# Reading replacements in an antibody against a DUF6894 protein

The target is a DUF6894 domain-containing protein from an unclassified Novosphingobium, possibly just one domain of it. Its site combines a strand and a long loop with helical surfaces bearing hydrophobic and acidic side chains.

Target sequence: MPNYYFHVTDGQKYPDLQGMSLVDLHAAKKEAVQFTGDMLIQAPDDFCSGKEWSVKVVDEEKNLVFEVVVNAQSYATDTPVAH

Starting antibody Fv: VH: QVQLVQSGAEVKKPGSSVKVSCKASGGTFSKFVIGWVRQAPGQGLEWVGSVIVRHDTKNYARKFQGRVTITADKSSNIAYMELTSLRFEDTAVYYCARIRREDYDDPDVIVLYDMDVWGQGTTVTVSS VL: QSALTQPPSASGSPGQSVTISCTGTYNGVGRLYGFSWYQQHAGKVPKLMIFEDSKRPSGVPDRFSGSKSGNTASLTVSGLQAEDEADYYCSSAPMYSFKYVFGGGTKLTVL

All structures and outcomes here are computed predictions, untested by experiment. Antibody residues carry HC (heavy chain) or LC (light chain), numbered sequentially along each chain; unprefixed residues belong to the target.

Initially, HC CDR3 pairs backbones with Lys13 in the target's loop, while LC CDR1 and CDR3 reach the strand and helices. Each design modifies the incumbent, the best design so far, and is compared with it.

## HC aspartate 106 to glutamate

Taken alone, this variant is predicted to bind about as tightly as the incumbent. HC Asp106, in CDR3, forms a salt bridge with Lys13; the longer glutamate finds no stable partner. That bridge appears dispensable.

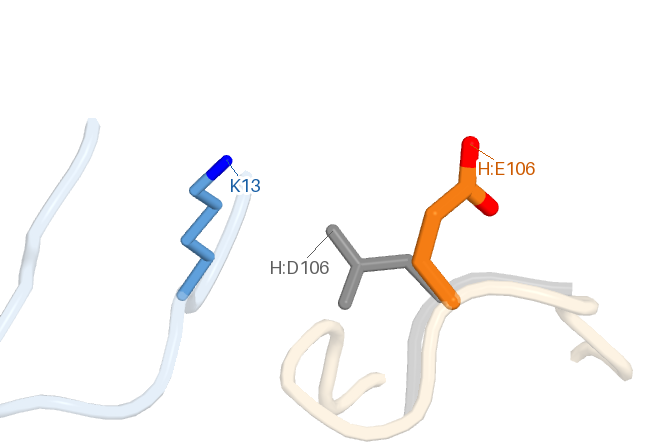
HC aspartate 106 to glutamate beside Lys13, with the old side chain gray, the new one orange and target residues blue. The close-ups each come from a single predicted structure, whose polar contacts are dashed; the discussion ignores those that don't recur across predictions.

## LC tyrosine 26 to leucine and methionine 95 to arginine

Predicted binding remains comparable. In CDR1, LC Leu26 keeps tyrosine's contact with Gln42 but loses Asp38. In CDR3, LC Arg95 trades packing against Phe35 for a salt bridge with Asp16. The pose shifts, and gains may offset losses.

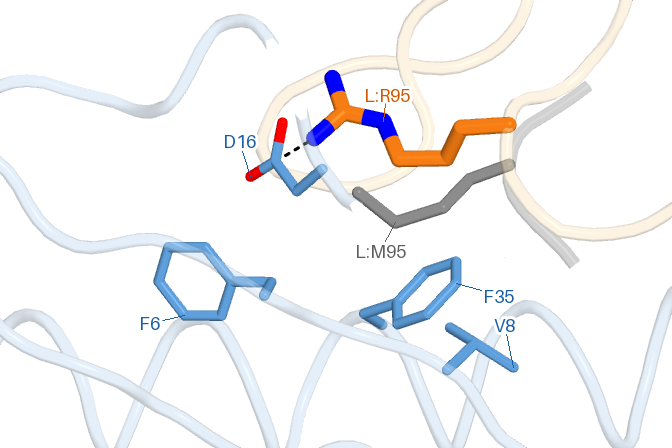
LC methionine 95 to arginine, with Phe6, Val8, Asp16 and Phe35.

## LC methionine 95 to tryptophan and serine 97 to phenylalanine

This pair is flagged as probably neutral for predicted affinity. LC Trp95 adds Val8 and Met39 to its Phe35 contact, and LC Phe97 reaches Ala43, Asp46 and Trp53, where serine had no steady partner. Extra aromatic packing brings no evident benefit.

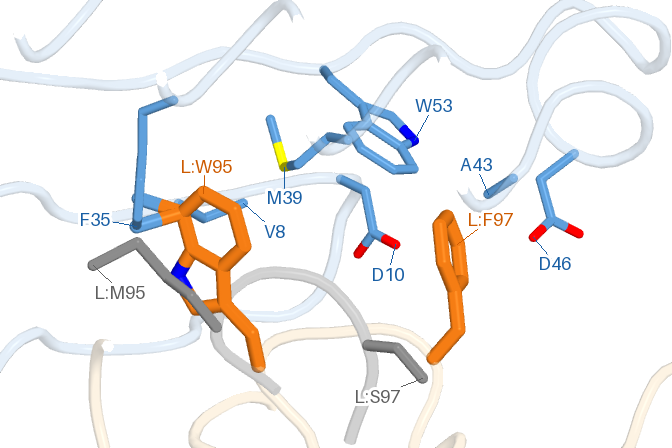
LC methionine 95 to tryptophan and serine 97 to phenylalanine, with Val8, Phe35, Met39 and Trp53.

## HC tyrosine 113 to arginine and LC tyrosine 96 to phenylalanine

Modelled recognition of the target stays intact. HC Arg113, in CDR3, only grazes Leu17, against which tyrosine rested. LC Phe96 keeps Val8 and Met39, exchanging Asp46 and Trp53 for Tyr14 and Phe47. This largely hydrophobic patch seems content with a ring lacking the hydroxyl.

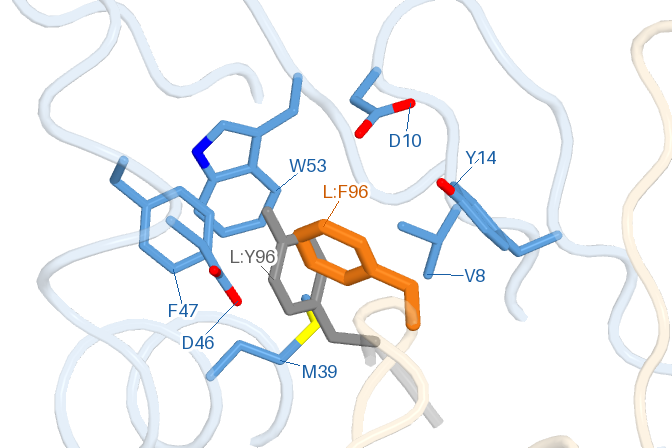
LC tyrosine 96 to phenylalanine, with Val8, Tyr14, Met39, Phe47 and Trp53.

## LC methionine 95 to leucine and phenylalanine 98 to arginine

This design is expected to bind about as tightly as the incumbent. LC Leu95 extends from Phe35 to Val8 and Met39, while LC Arg98 largely surrenders phenylalanine's packing on Tyr14. One change could mask the other.

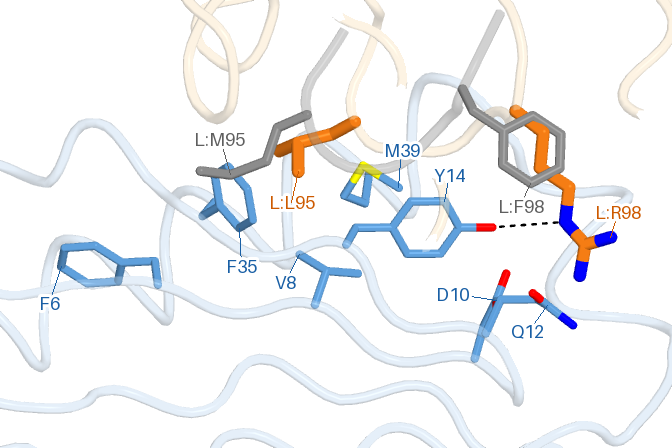
LC methionine 95 to leucine and phenylalanine 98 to arginine, with Val8, Tyr14, Phe35 and Met39.

## LC tyrosine 26 to phenylalanine

Computed binding remains comparable. The ring still lies against Asp38 and Gln42 and adds Met39, so the hydroxyl seems unnecessary.

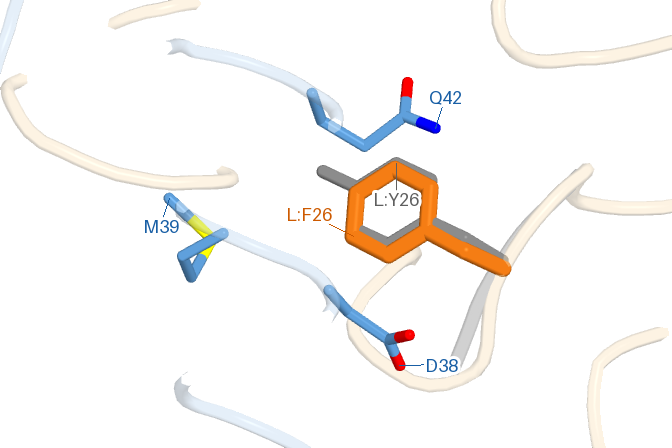
LC tyrosine 26 to phenylalanine, with Asp38, Met39 and Gln42.

## LC methionine 95 to tyrosine

The prediction flags little change in affinity. Tyrosine retains Phe35, adds Val8 and hydrogen-bonds to the Phe6 backbone, while LC hydrogen bonds to Gln18 disappear. The position looks permissive.

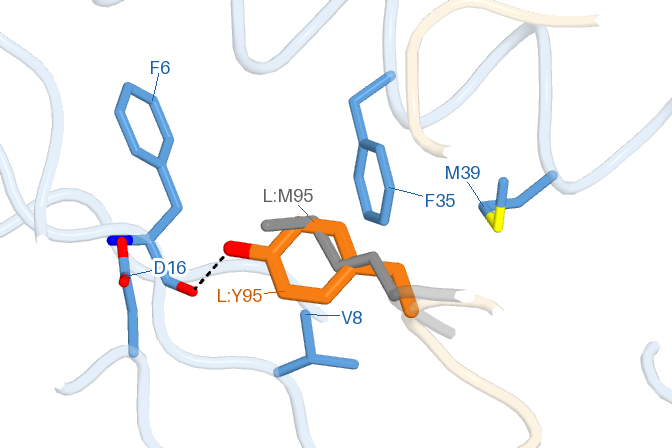
LC methionine 95 to tyrosine, with Phe6, Val8 and Phe35.

## HC aspartate 106 to tyrosine

Predicted recognition is far poorer, and no reliable pose emerges. Glutamate also lost the Lys13 bridge without penalty, so the likelier problem is the bulky ring or the missing negative charge.

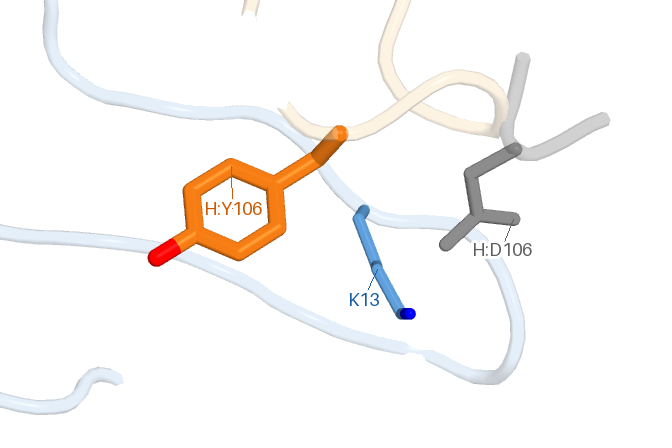
HC aspartate 106 to tyrosine, overlaid on the incumbent's pose beside Lys13.

## LC glycine 34 to valine and tyrosine 96 to proline

This variant is predicted to bind less tightly than the incumbent, and its placement is uncertain. Proline removes the ring that met Val8, Met39 and Trp53; valine adds bulk where CDR1 skimmed Gln18. Either could also distort its loop.

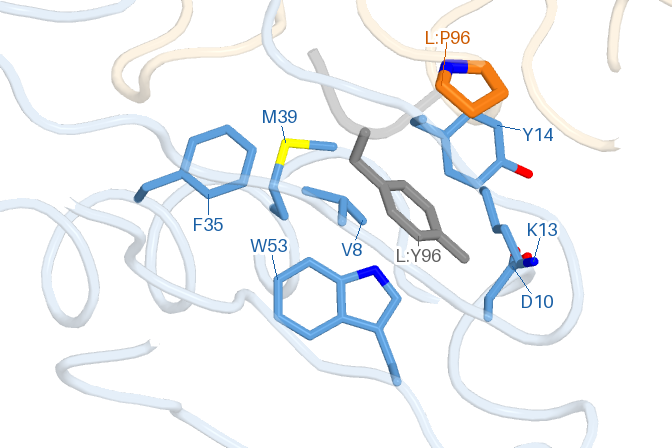
LC tyrosine 96 to proline, overlaid on the incumbent's pose near Val8, Met39 and Trp53.

## LC glycine 30 to aspartate and tyrosine 96 to glutamate

Modelled binding deteriorates, again without a dependable pose. Glutamate substitutes charge for a ring on a hydrophobic patch, and aspartate replaces a CDR1 glycine that brushed Gln18. Both may suit this acidic target poorly.

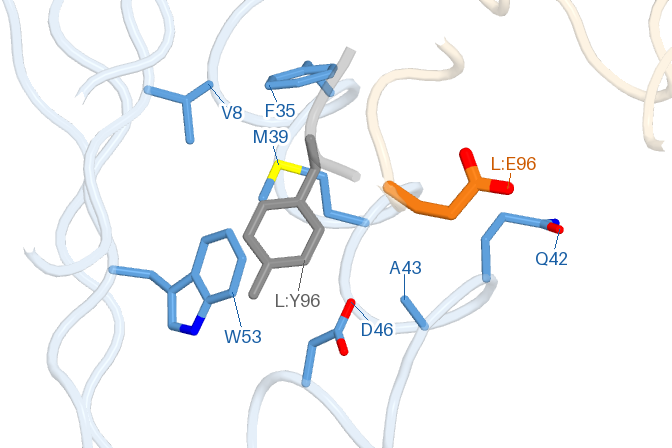
LC tyrosine 96 to glutamate, with Val8, Met39, Asp46 and Trp53.

## LC glycine 30 to arginine

The prediction flags a large affinity gain, and this design becomes the incumbent. Arginine has no steady partner, so direct contacts do not explain it. The pose shifts: LC Val29 meets Glu31 and Phe35, HC Thr57 hydrogen-bonds to Gln12, and LC Tyr26 leaves Gln42. Altered loop shape or long-range attraction to the acidic surface may contribute.

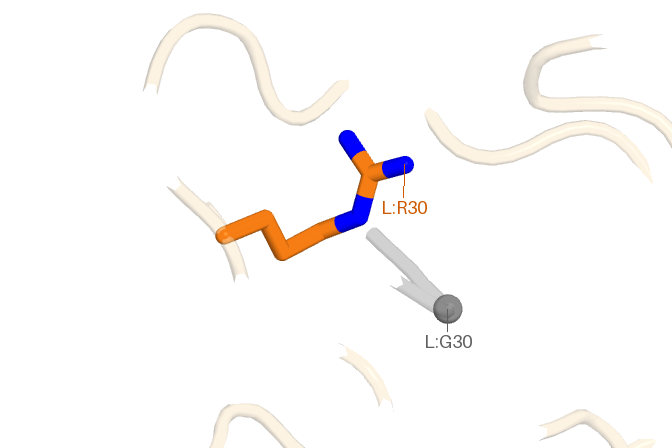
LC glycine 30 to arginine, with the old binder overlaid on the new pose and no target residue close enough to draw.

## HC valine 111 to threonine

Computed recognition is far poorer. This CDR3 position still touches Pro15 and Leu17, but a hydroxyl replaces a methyl, probably an unfavorable exchange against nonpolar neighbors. Elsewhere, LC Tyr33 loses Leu17 and LC Tyr96 loses Trp53.

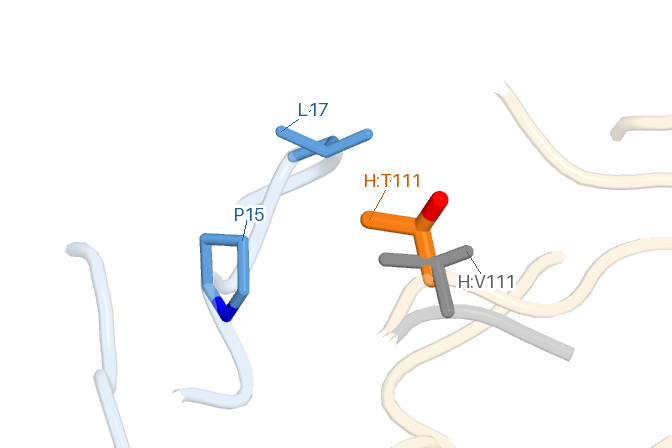
HC valine 111 to threonine, with Pro15 and Leu17.

## HC glutamate 102 to lysine and LC leucine 32 to proline

Together, these are predicted to bind more tightly than the incumbent, and both carry forward. HC Lys102, in CDR3, just brushes Leu17, where glutamate had no stable contact. LC Pro32 packs against Asp16 and Gln18; leucine only skimmed the latter. A stiffer CDR1 or greater positive charge could be responsible.

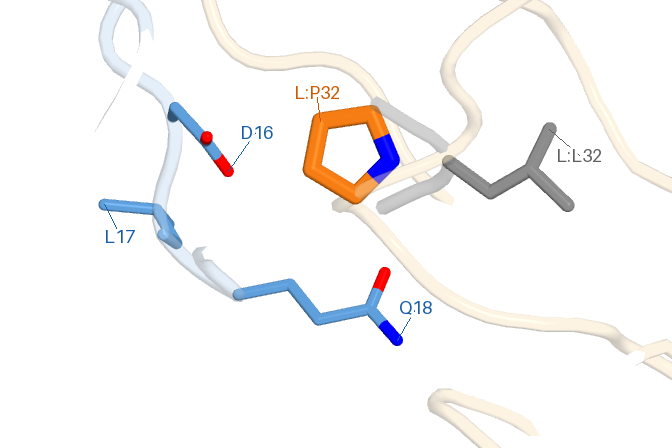
LC leucine 32 to proline, with the old binder overlaid on the new pose near Asp16, Leu17 and Gln18.

## HC isoleucine 110 to valine and LC tyrosine 26 to glutamate

Predicted binding improves, and both replacements join the incumbent. HC Val110 preserves the backbone bond to Lys13 and packing on Gln12 and Tyr14. LC Glu26 has no steady partner, where tyrosine grazed Glu31. Nearby, LC Arg30 gains a salt bridge with Asp38, which may help, though neither replacement can be credited separately.

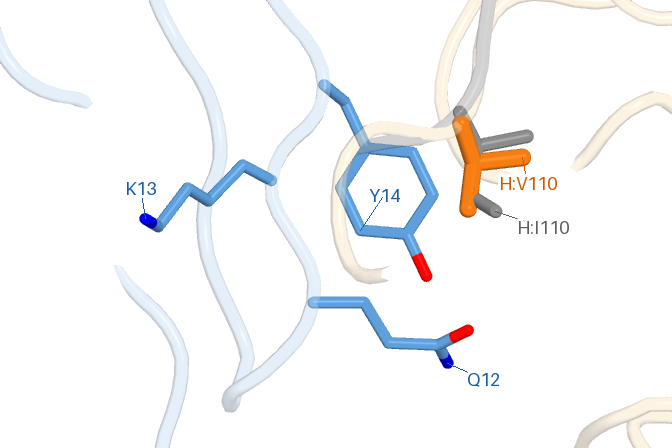
HC isoleucine 110 to valine, with Gln12, Lys13 and Tyr14.

## HC valine 110 to leucine and LC arginine 31 to tyrosine

This pair is flagged for a predicted affinity loss. HC Leu110 keeps Lys13 and Tyr14 but loses Gln12. LC Tyr31 abandons arginine's Glu31 salt bridge and its packing on Phe6 and Phe35. LC Arg30 also swaps Glu31 and Asp38 for Asp16, suggesting that CDR1's hold on the helix suffers.

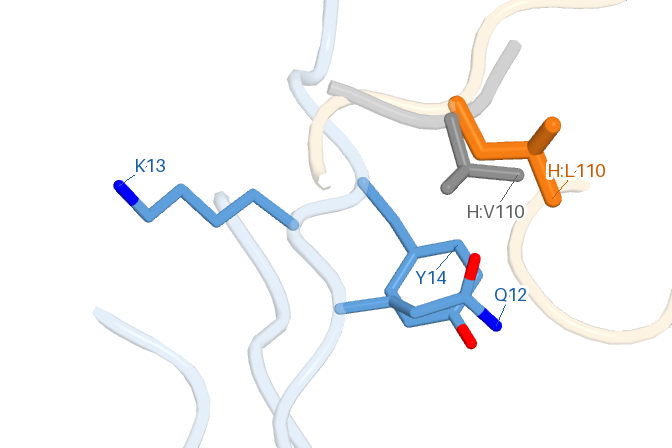
HC valine 110 to leucine, with Gln12, Lys13 and Tyr14.

## LC arginine 31 to isoleucine and tyrosine 33 to valine

Modelled recognition is poorer. LC Ile31 still packs on Phe6 and Phe35 but cannot form the Glu31 salt bridge. LC Val33 loses tyrosine's packing on Pro15 and Leu17 and its hydrogen bond to the Pro15 backbone. Either loss could matter.

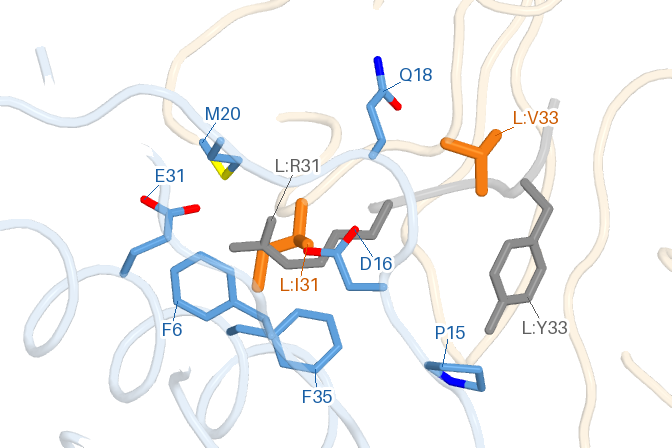
LC arginine 31 to isoleucine and tyrosine 33 to valine, with Phe6, Pro15, Glu31 and Phe35.

## HC threonine 57 to glutamine and LC phenylalanine 98 to valine

This design is expected to bind far less tightly than the incumbent. In CDR2, HC Gln57 hydrogen-bonds to Gln12 and Tyr14, where threonine merely brushed Gln12. LC Val98 loses Tyr14, and LC Tyr96 loses Phe47. Disturbed packing may outweigh the new bonds, but arginine at LC 98 was tolerated in another pairing, so the cause remains uncertain.

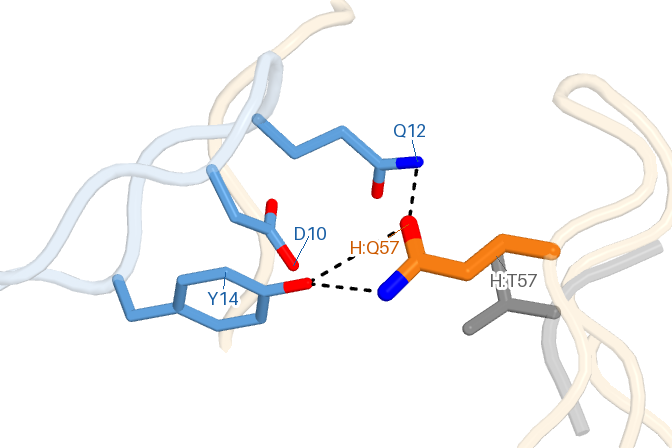
HC threonine 57 to glutamine, with Asp10, Gln12 and Tyr14.

## The resulting antibody

The best design carries HC Lys102 and Val110 with LC Glu26, Arg30 and Pro32. Its interface is confidently modelled, and its predicted binding is far better than at the start.

Final sequences: VH: QVQLVQSGAEVKKPGSSVKVSCKASGGTFSKFVIGWVRQAPGQGLEWVGSVIVRHDTKNYARKFQGRVTITADKSSNIAYMELTSLRFEDTAVYYCARIRRKDYDDPDVVVLYDMDVWGQGTTVTVSS VL: QSALTQPPSASGSPGQSVTISCTGTENGVRRPYGFSWYQQHAGKVPKLMIFEDSKRPSGVPDRFSGSKSGNTASLTVSGLQAEDEADYYCSSAPMYSFKYVFGGGTKLTVL

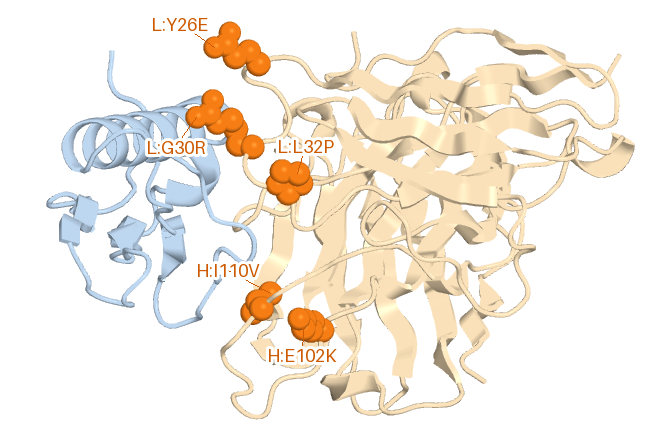
The final complex, with the target pale blue, the antibody pale orange and changed side chains as orange spheres.

## What this target wants

The predictions favor an HC CDR3 whose residues 108 and 110 pair backbones with Lys13, with small hydrophobic side chains at HC 109 to 111 along the target's loop. In LC CDR1, they favor arginines at 30 and 31 facing the acidic helix at Glu31 and Asp38, and tyrosine at 33 against Pro15 and Leu17. An aromatic ring at LC 96 suits the Val8 and Met39 patch, while LC 26 and 95 accept varied side chains.

They disfavor threonine at HC 111 and tyrosine at HC 106, where either acidic residue serves. Paired replacements also caution against removing LC Arg31, putting proline or glutamate at LC 96, or combining HC Gln57 with LC Val98. Additional contacts alone do not reliably improve predicted binding.